Client: What surface does this minibinder cover on its target, the UPF0102 protein G4O08_08545 from an Anaerolineae bacterium?

The target is: MSRARRKMGMWGEKVAAAYLAERGYEILERNVRNAEGELDIVAKQGDWIVFVEVKARGSQEFGSPEEALTVSKQDRLRKTAWAYLEERECLDALWRIDVVAIEGTQAGGVDRLEHYEYAVGGGMNP

The starting binder is: SIVEIETSKIFALILEARAKVKKHQHATPEEKKKIKEELKELLKQMEEHYEKIPPSDDPDVGMVANQMDPLQFYFDWRVNQ

Computed backbone of the complex, before any changes:
Amino acid sequence: MSRARRKMGMWGEKVAAAYLAERGYEILERNVRNAEGELDIVAKQGDWIVFVEVKARGSQEFGSPEEALTVSKQDRLRKTAWAYLEERECLDALWRIDVVAIEGTQAGGVDRLEHYEYAVGGGMNP
Amino acid sequence: SIVEIETSKIFALILEARAKVKKHQHATPEEKKKIKEELKELLKQMEEHYEKIPPSDDPDVGMVANQMDPLQFYFDWRVNQ
């Protein structure tokens, strides 16, 4: 991963964490890793544990940051979230996976921010 | 309404299933077999109640669906071995 992409990701996470905090979320952890993968932000909203995947892109980049996650990425996020809950002995918690999509740059600021609740599993229909 | 009735029933089943998932984590092999069958039945009942819900924009419909999915995923991934 290039230095520029790493800086974009770090900036995006800071922006997302600030956005969530302003909306009353408690930020519990950032950049958590376990055997199944990585979680960008773990937050709490009331009784909910909210796992947040942050997608950030520069305003001049091709495509939009909120484009759907691949099935493989969604499965990995589900496993990583469940493993997080296993490790902390809270498998009975209310939880969900959200996406925060950001367009902008650190120098130019945020051009657009969208918060998609239930982004993983949001297309559920049995 | 039917939507309110069925979503309420599904929420109760979801809470019960979450408790079973928690118990399953450290259960003995014999207890895990029992919990697996209980979870399988709970998931089936959730789907049966969900199928009774007519098309609706009620946010609770999306909410129960979003809570059912990860439980089915966990069952398939960790419980139904």
């Amino acid at each position: 991963m290039s230095r520029a992409r790493r800086k974009m990701g770090m900036w995006g996470e800071k922006v997302a964490a600030a956005y969530l905090a302003e909306r009353g979320y408690e930020i519990l952890e950032r950049n958590v890793r376990n055997a199944e993968g990585e979680l960008d932000i773990v937050a709490k909203q009331g009784d909910w544990i909210v796992f947040v995947e942050v997608k950030a892109r520069g305003s001049q980049e091709f495509g939009s940051p909120e484009e759907a996650l691949t099935v493989s990425k969604q499965d990995r996020l589900r496993k990583t979230a469940w493993a997080y809950l296993e490790e902390r002995e809270c498998l009975d918690a209310l939880w969900r996976i959200d996406v925060v999509a950001i367009e902008g740059t650190q120098a130019g600021g945020v051009d657009r921010l969208e918060h998609y609740e239930y982004a993983v599993g949001g297309g559920m229909n049995p | 309404s039917i939507v309110e009735i069925e979503t309420s029933k599904i929420f109760a089943l979801i809470l019960e299933a979450r408790a079973k998932v928690k118990k399953h984590q450290h259960a003995t092999p014999e207890e895990k077999k029992k919990i697996k069958e209980e979870l399988k039945e709970l998931l089936k009942q959730m789907e049966e109640h969900y199928e009774k819900i007519p098309p609706s924009d009620d946010p609770d419909v999306g909410m129960v669906a979003n809570q059912m999915d990860p439980l089915q995923f966990y069952f398939d991934w960790r419980v139904n071995q």

Consultant: It covers a patch where the target's hydrophobic Trp48, Trp82, Leu91, Leu94 and Trp95 lie among charged residues such as Arg78, Lys79, Glu86 and Asp92. The binder's first helix follows the loop around target Leu91, while its third helix lies across the tryptophans. All structures and outcomes here are computed predictions, and real binding may differ.

Client: Does R78I in the binder weaken binding?

Consultant: Yes, the prediction is far weaker. Binder Arg78, in the third helix, forms a salt bridge with target Glu86, and with isoleucine the binder has no reliable placement. Losing the charge pair may matter, as may putting a beta-branched hydrophobe in a polar helical site. The start remains the working design.

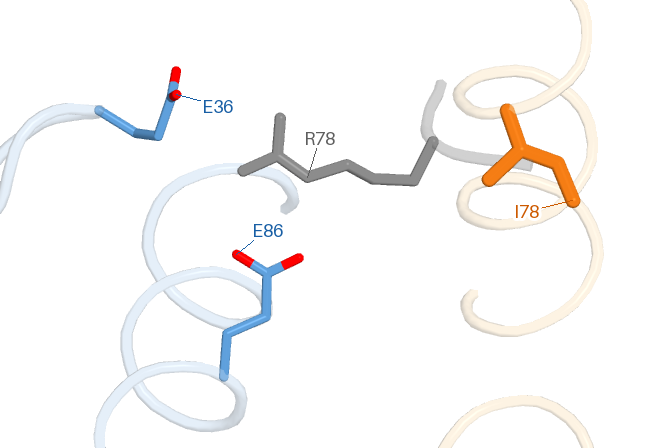
R78I laid onto the earlier pose near target Glu36 and Glu86, with the old side chain gray, the new one orange and target residues blue. Here and below, any dashes link polar atoms that lie close in one sampled model; a bond that most other predictions lack is treated as absent in the text.

Client: Would Y50I, Y74F and W77R together change binding?

Consultant: Yes, it is predicted to be much weaker. Binder Tyr50, in the second helix, rests on target Met124, Tyr74 hydrogen-bonds to target Glu86, and Trp77 covers target Glu36, Lys79 and Trp82. The variant cannot be confidently placed. A missing hydroxyl or a positive charge beside target Lys79 could hurt, but the substitutions cannot be separated.

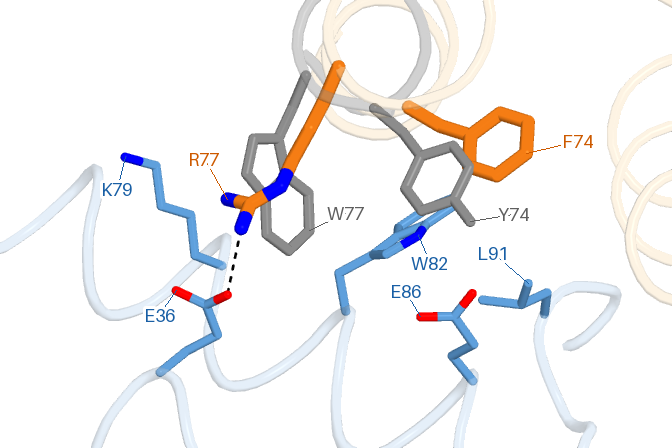
Y74F and W77R with target Glu36, Lys79, Trp82, Glu86 and Leu91.

Client: How does a variant with Y50I, L71R and F73L rank against the working design?

Consultant: Far below it in predicted binding, with no trustworthy pose. Binder Phe73 lies against target Arg78 and Lys79, and leucine offers less surface there. Binder Leu71, which grazes target Trp82, becomes charged, and the Tyr50 ring is again removed. Any of these could contribute.

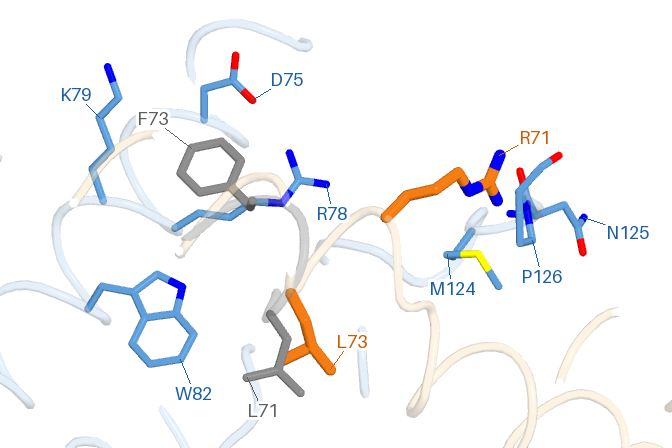
F73L and L71R laid onto the earlier pose, near target Arg78, Lys79, Trp82 and Met124.

Client: Do N66D, Q67H and F73W make a better binder?

Consultant: No, a much worse one is predicted. Binder Asn66 touches target Tyr118, while Gln67 meets target Trp48 and hydrogen-bonds to the Trp95 backbone. Histidine might miss that bond, or tryptophan might crowd position 73, but the new pose is too uncertain to tell.

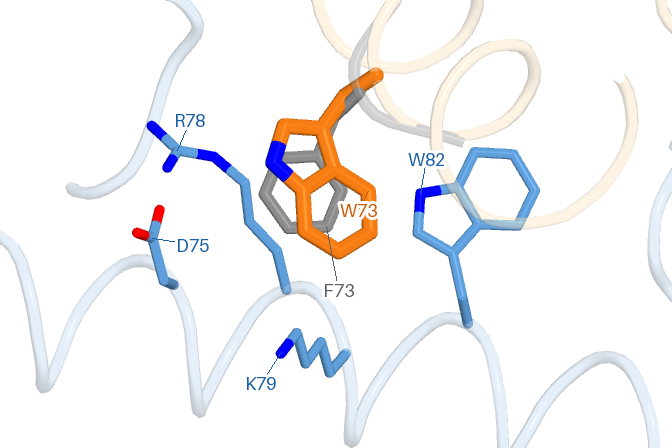
F73W with target Asp75, Arg78, Lys79 and Trp82.

Client: Does A19E weaken binding?

Consultant: No, modelled binding looks unaffected. Ala19, in the binder's first helix, only brushes target Asp92, and glutamate makes no lasting contact, so the site seems peripheral. The substitution is not kept.

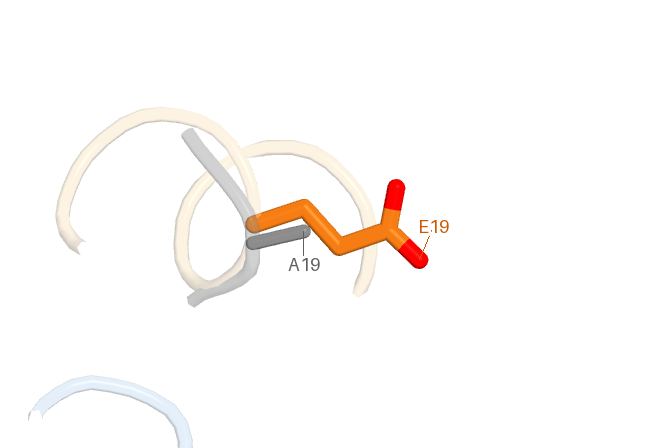
A19E, with no target residue close enough to draw.

Client: Would E6Y, R18K and V21L make it bind any differently?

Consultant: Yes, more strongly in the prediction, and this becomes the working design. Binder Lys18 keeps arginine's hydrogen bond to the target Ala93 backbone and its contact with Asp92, but rests on Ala93 instead of Leu94. Binder Phe11 now covers that leucine. Position 21 shifts from target Leu91 to Trp82, while position 6 stays off the interface. A better fit along the loop is plausible, though no single substitution can take the credit.

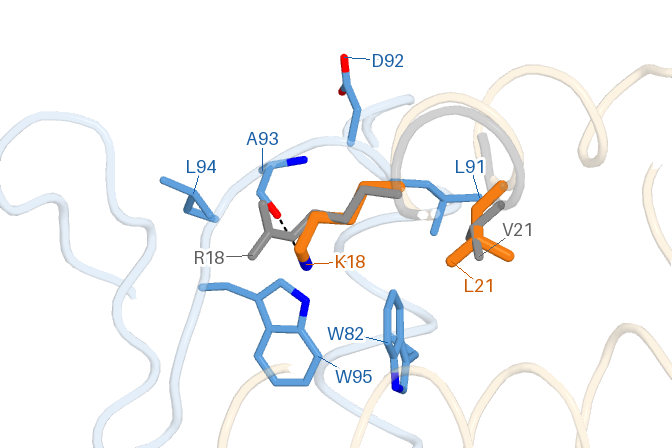
R18K and V21L with target Trp82 and Leu91 through Trp95.

Client: Where does P70L rank against that design?

Consultant: Above it in predicted binding, so it is carried forward. Binder position 70 retains its backbone hydrogen bond to target Trp82 and its contact with Trp95, while its other packing moves from Trp82 to target Arg78. Nearby, binder Met63 reaches target Tyr118, Asn66 bonds to the target Val120 backbone, and Asp69 forms a salt bridge with target Arg78. Removing proline may let the third helix settle more closely.

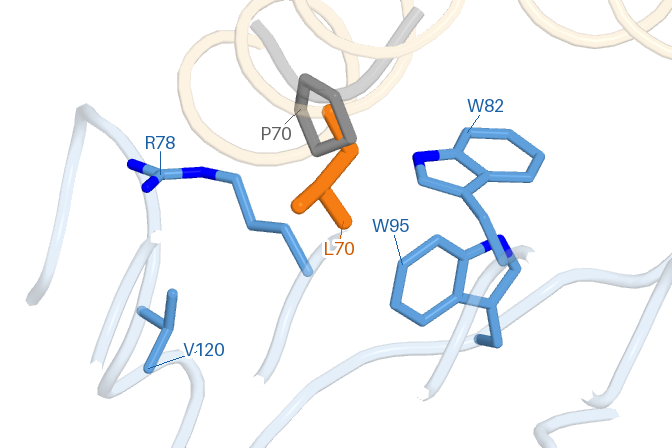
P70L with target Arg78, Trp82, Trp95 and Val120.

Client: Does K22P improve the binder?

Consultant: No, it is predicted to be no different, and lysine stays. Proline gives up the salt bridge to target Asp92 but lies against both Asp92 and Leu91, while binder Leu71 loses target Trp82. That salt bridge seems dispensable, though the contacts don't explain why a helix tolerates proline here.

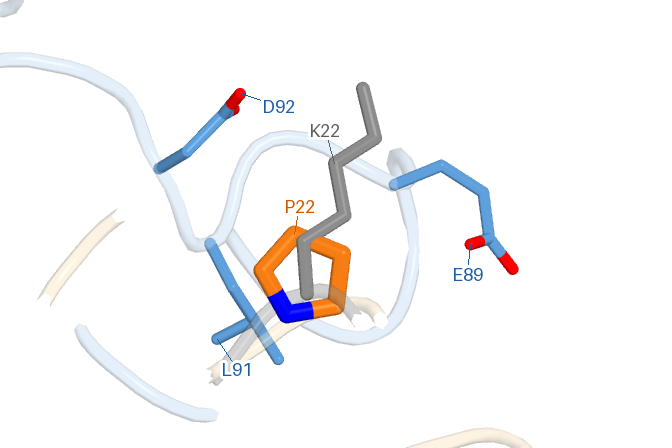
K22P with target Glu89, Leu91 and Asp92.

Client: Does R78Q weaken binding?

Consultant: No, computed binding is about the same, and binder Arg78 stays. Glutamine hardly reaches target Glu86, so this salt bridge is not essential in the working design. Glutamine may suit a polar helical site better than isoleucine does, or the improved interface may now absorb the loss.

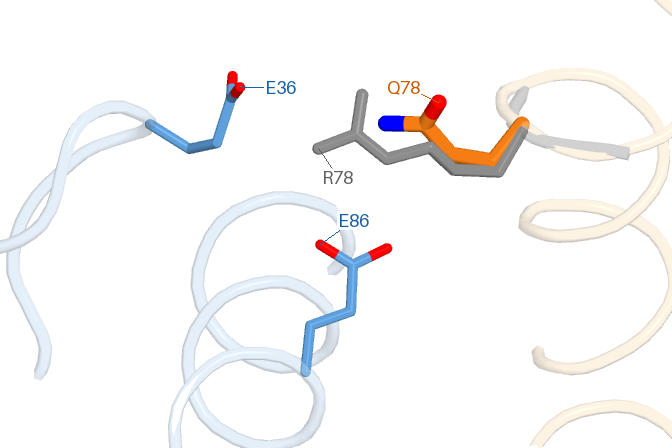
R78Q with target Glu36 and Glu86.

Client: Would K22H, G62L and Q67E alter binding?

Consultant: Yes, it is expected to weaken, so they are dropped. Binder His22 touches target Glu89 and Asp92 without a salt bridge, and Leu62 gains target Tyr118. Binder Glu67 loses the hydrogen bond to the target Trp95 backbone and most contact with Trp48. Glutamate lacks glutamine's hydrogen-bond donor, which makes Q67E a reasonable but unproven suspect.

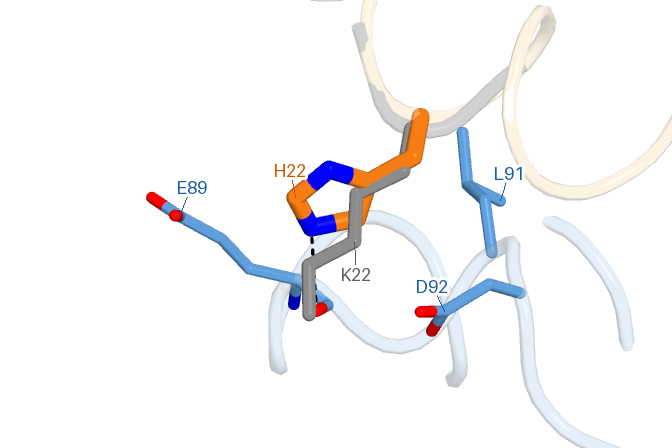
K22H with target Glu89, Leu91 and Asp92.

Client: How should the L15F, A19R and K22R variant be ranked?

Consultant: Level with the working design in the prediction, so it is not adopted. Binder Phe15 settles on target Leu94, Arg19 only skims target Asp92, and Arg22 keeps the salt bridge while adding a bond to the target Glu89 backbone. Extra contacts along this loop bring no evident benefit.

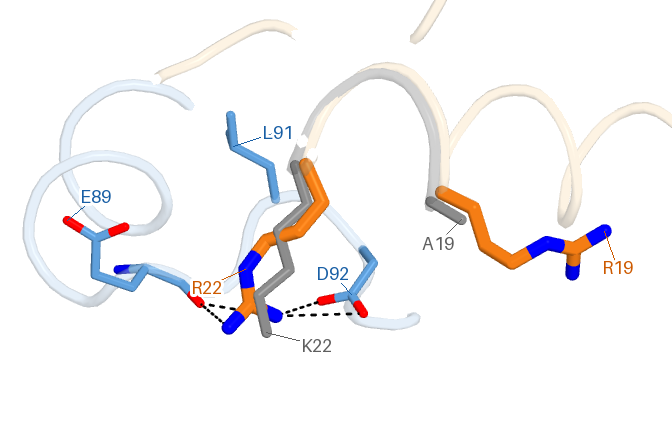
K22R and A19R with target Glu89, Leu91 and Asp92.

Client: Do L21P, D69E and Y74F make a better binder?

Consultant: No, a worse one is predicted, and none is kept. Binder Phe74 still meets target Trp82 but loses Leu91 and the hydrogen bond to Glu86. Binder Glu69 loses the salt bridge to target Arg78, and Leu70 and Leu71 lose their links to target Trp82. Binder Pro21 touches target Trp82 and Leu91, and its helix gains some loop contacts. Y74F appears in two weaker variants, suggesting the hydroxyl matters, but it never appears alone.

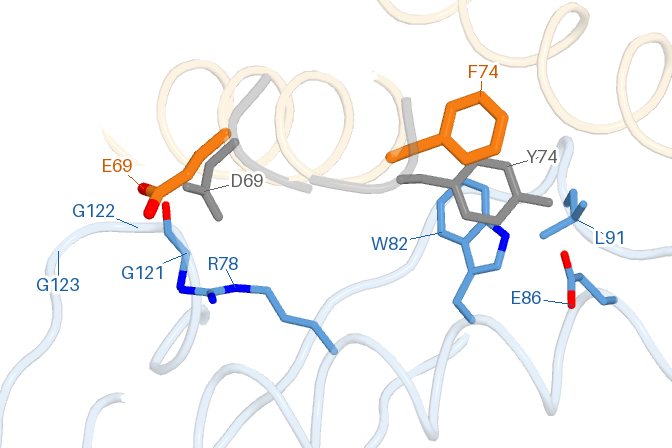
D69E and Y74F with target Arg78, Trp82, Glu86, Leu91 and Gly121.

Client: Does L21I weaken binding?

Consultant: No, predicted binding holds steady, and leucine stays. Isoleucine leans on target Leu91 instead of Trp82, so either hydrophobic neighbor appears to serve.

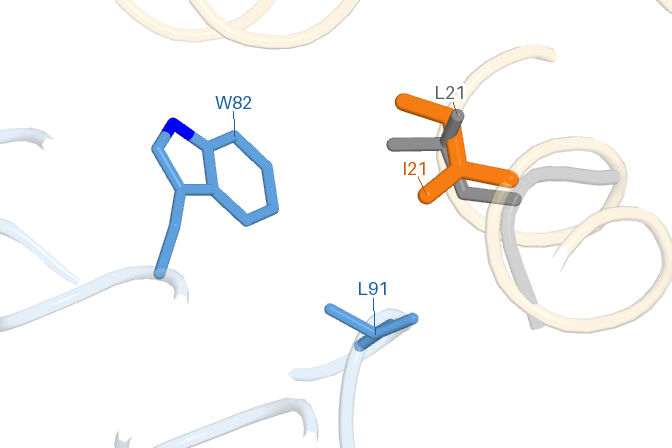
L21I with target Trp82 and Leu91.

Client: Would D69G leave it binding any differently?

Consultant: No, essentially no differently in the model, and aspartate stays. Glycine loses the salt bridge to target Arg78, while binder Leu70 takes over the contact with target Gly121. That charge pair seems to add little, or the new packing offsets its loss.

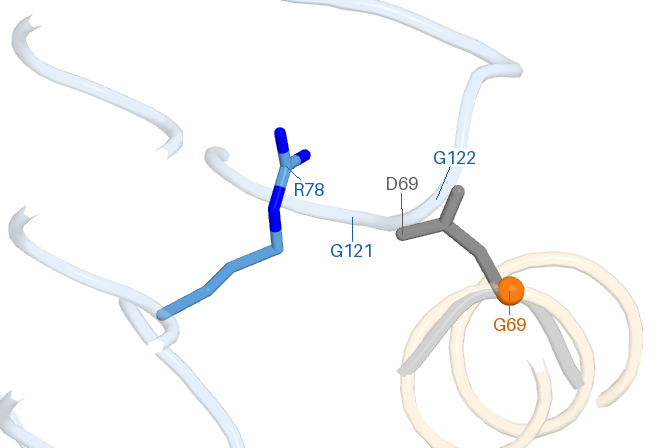
D69G with target Arg78, Gly121 and Gly122.

Client: Where does the G62R, D69K and L70W variant rank?

Consultant: Far below the working design in predicted binding, so it is set aside. Binder Trp70 spreads onto target Trp82, Ile97, Val120 and Gly121, and Arg62 bonds to the target Glu117 backbone, while binder Leu71 loses target Trp82. The added contacts don't explain the drop. Tryptophan may be too bulky, or binder Lys69 may be repelled by target Arg78, a penalty glycine would escape.

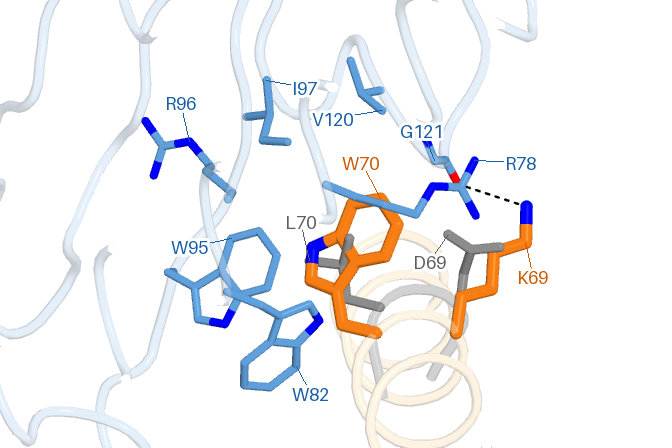
L70W and D69K with target Arg78, Trp82, Trp95, Ile97, Val120 and Gly121.

Client: Does L21V make the binder better?

Consultant: No, it is predicted to be no different, so leucine remains. Valine, the original residue, moves back from target Trp82 to Leu91. This suggests the earlier gain owes more to R18K or E6Y, although binder Leu70 is now present and could mask a difference.

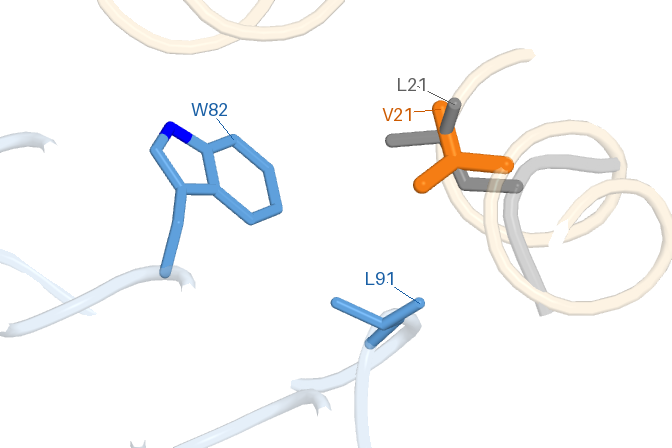
L21V with target Trp82 and Leu91.

Client: Do F11A, Q25H and M63K weaken binding?

Consultant: No, modelled binding looks unchanged, and the working design stands. Binder Ala11 leaves target Leu94, Lys63 keeps target Tyr118 but loses Trp48, and His25 lies against target Glu86 and Leu91 without glutamine's bond to the Glu86 backbone. Binder Lys18 also loses its packing on target Ala93. New contacts may compensate: binder Lys22 bonds to the target Glu89 backbone, and Asn66 meets target Gly121.

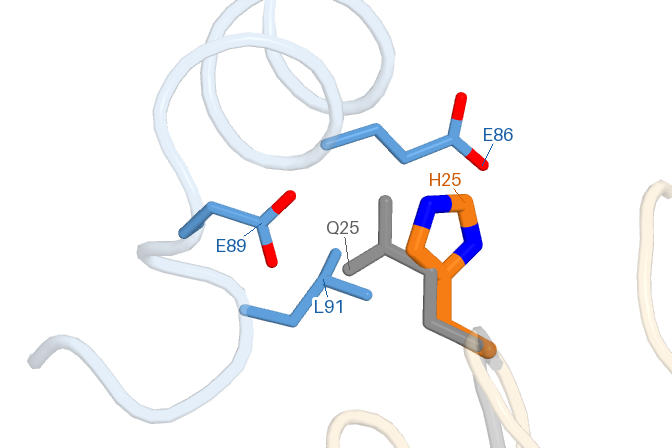
Q25H with target Glu86, Glu89 and Leu91.

Client: Which design is best overall?

Consultant: The one carrying E6Y, R18K, V21L and P70L. It is predicted to bind far better than the start, with a confidently modelled interface.

Its sequence is: SIVEIYTSKIFALILEAKAKLKKHQHATPEEKKKIKEELKELLKQMEEHYEKIPPSDDPDVGMVANQMDLLQFYFDWRVNQ

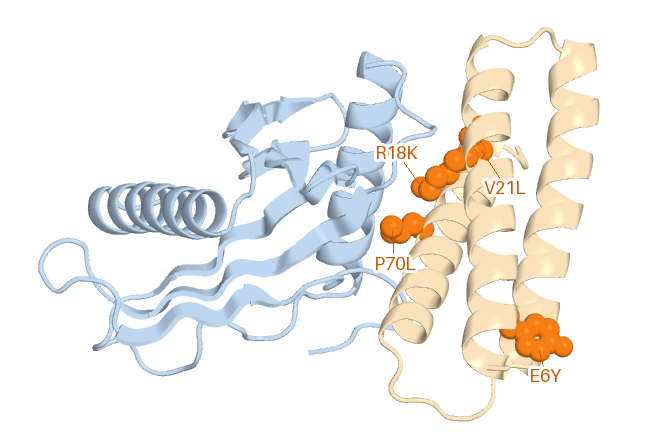
The final complex, with the target pale blue, the binder pale orange and side chains that differ from the start as orange spheres.

Client: What does this target want from a binder?

Consultant: The predictions favor a third helix seated closely across target Trp48, Trp82 and Trp95. The clearest evidence is for leucine over proline at binder position 70. They also favor keeping binder Gln67 to bond with the target Trp95 backbone, Tyr74 to reach target Trp82 and Glu86, and the rings of Phe73 and Trp77 against target Lys79, although that evidence comes from combined substitutions.

On the first helix, the favored design has Lys18 bonding to the target Ala93 backbone and an aliphatic residue at 21, where valine, leucine and isoleucine perform alike. Binder positions 11, 15, 19, 22 and 25 look tolerant, as does 63 on the third helix. The salt bridges from binder positions 22, 69 and 78 each appear individually dispensable in the final design.

The predictions argue against isoleucine at binder position 78, at least in the starting design. Less certainly, they disfavor glutamate at 67, lysine at 69, tryptophan at 70 and replacing the third helix's interface aromatics. More contacts alone do not mean stronger predicted binding.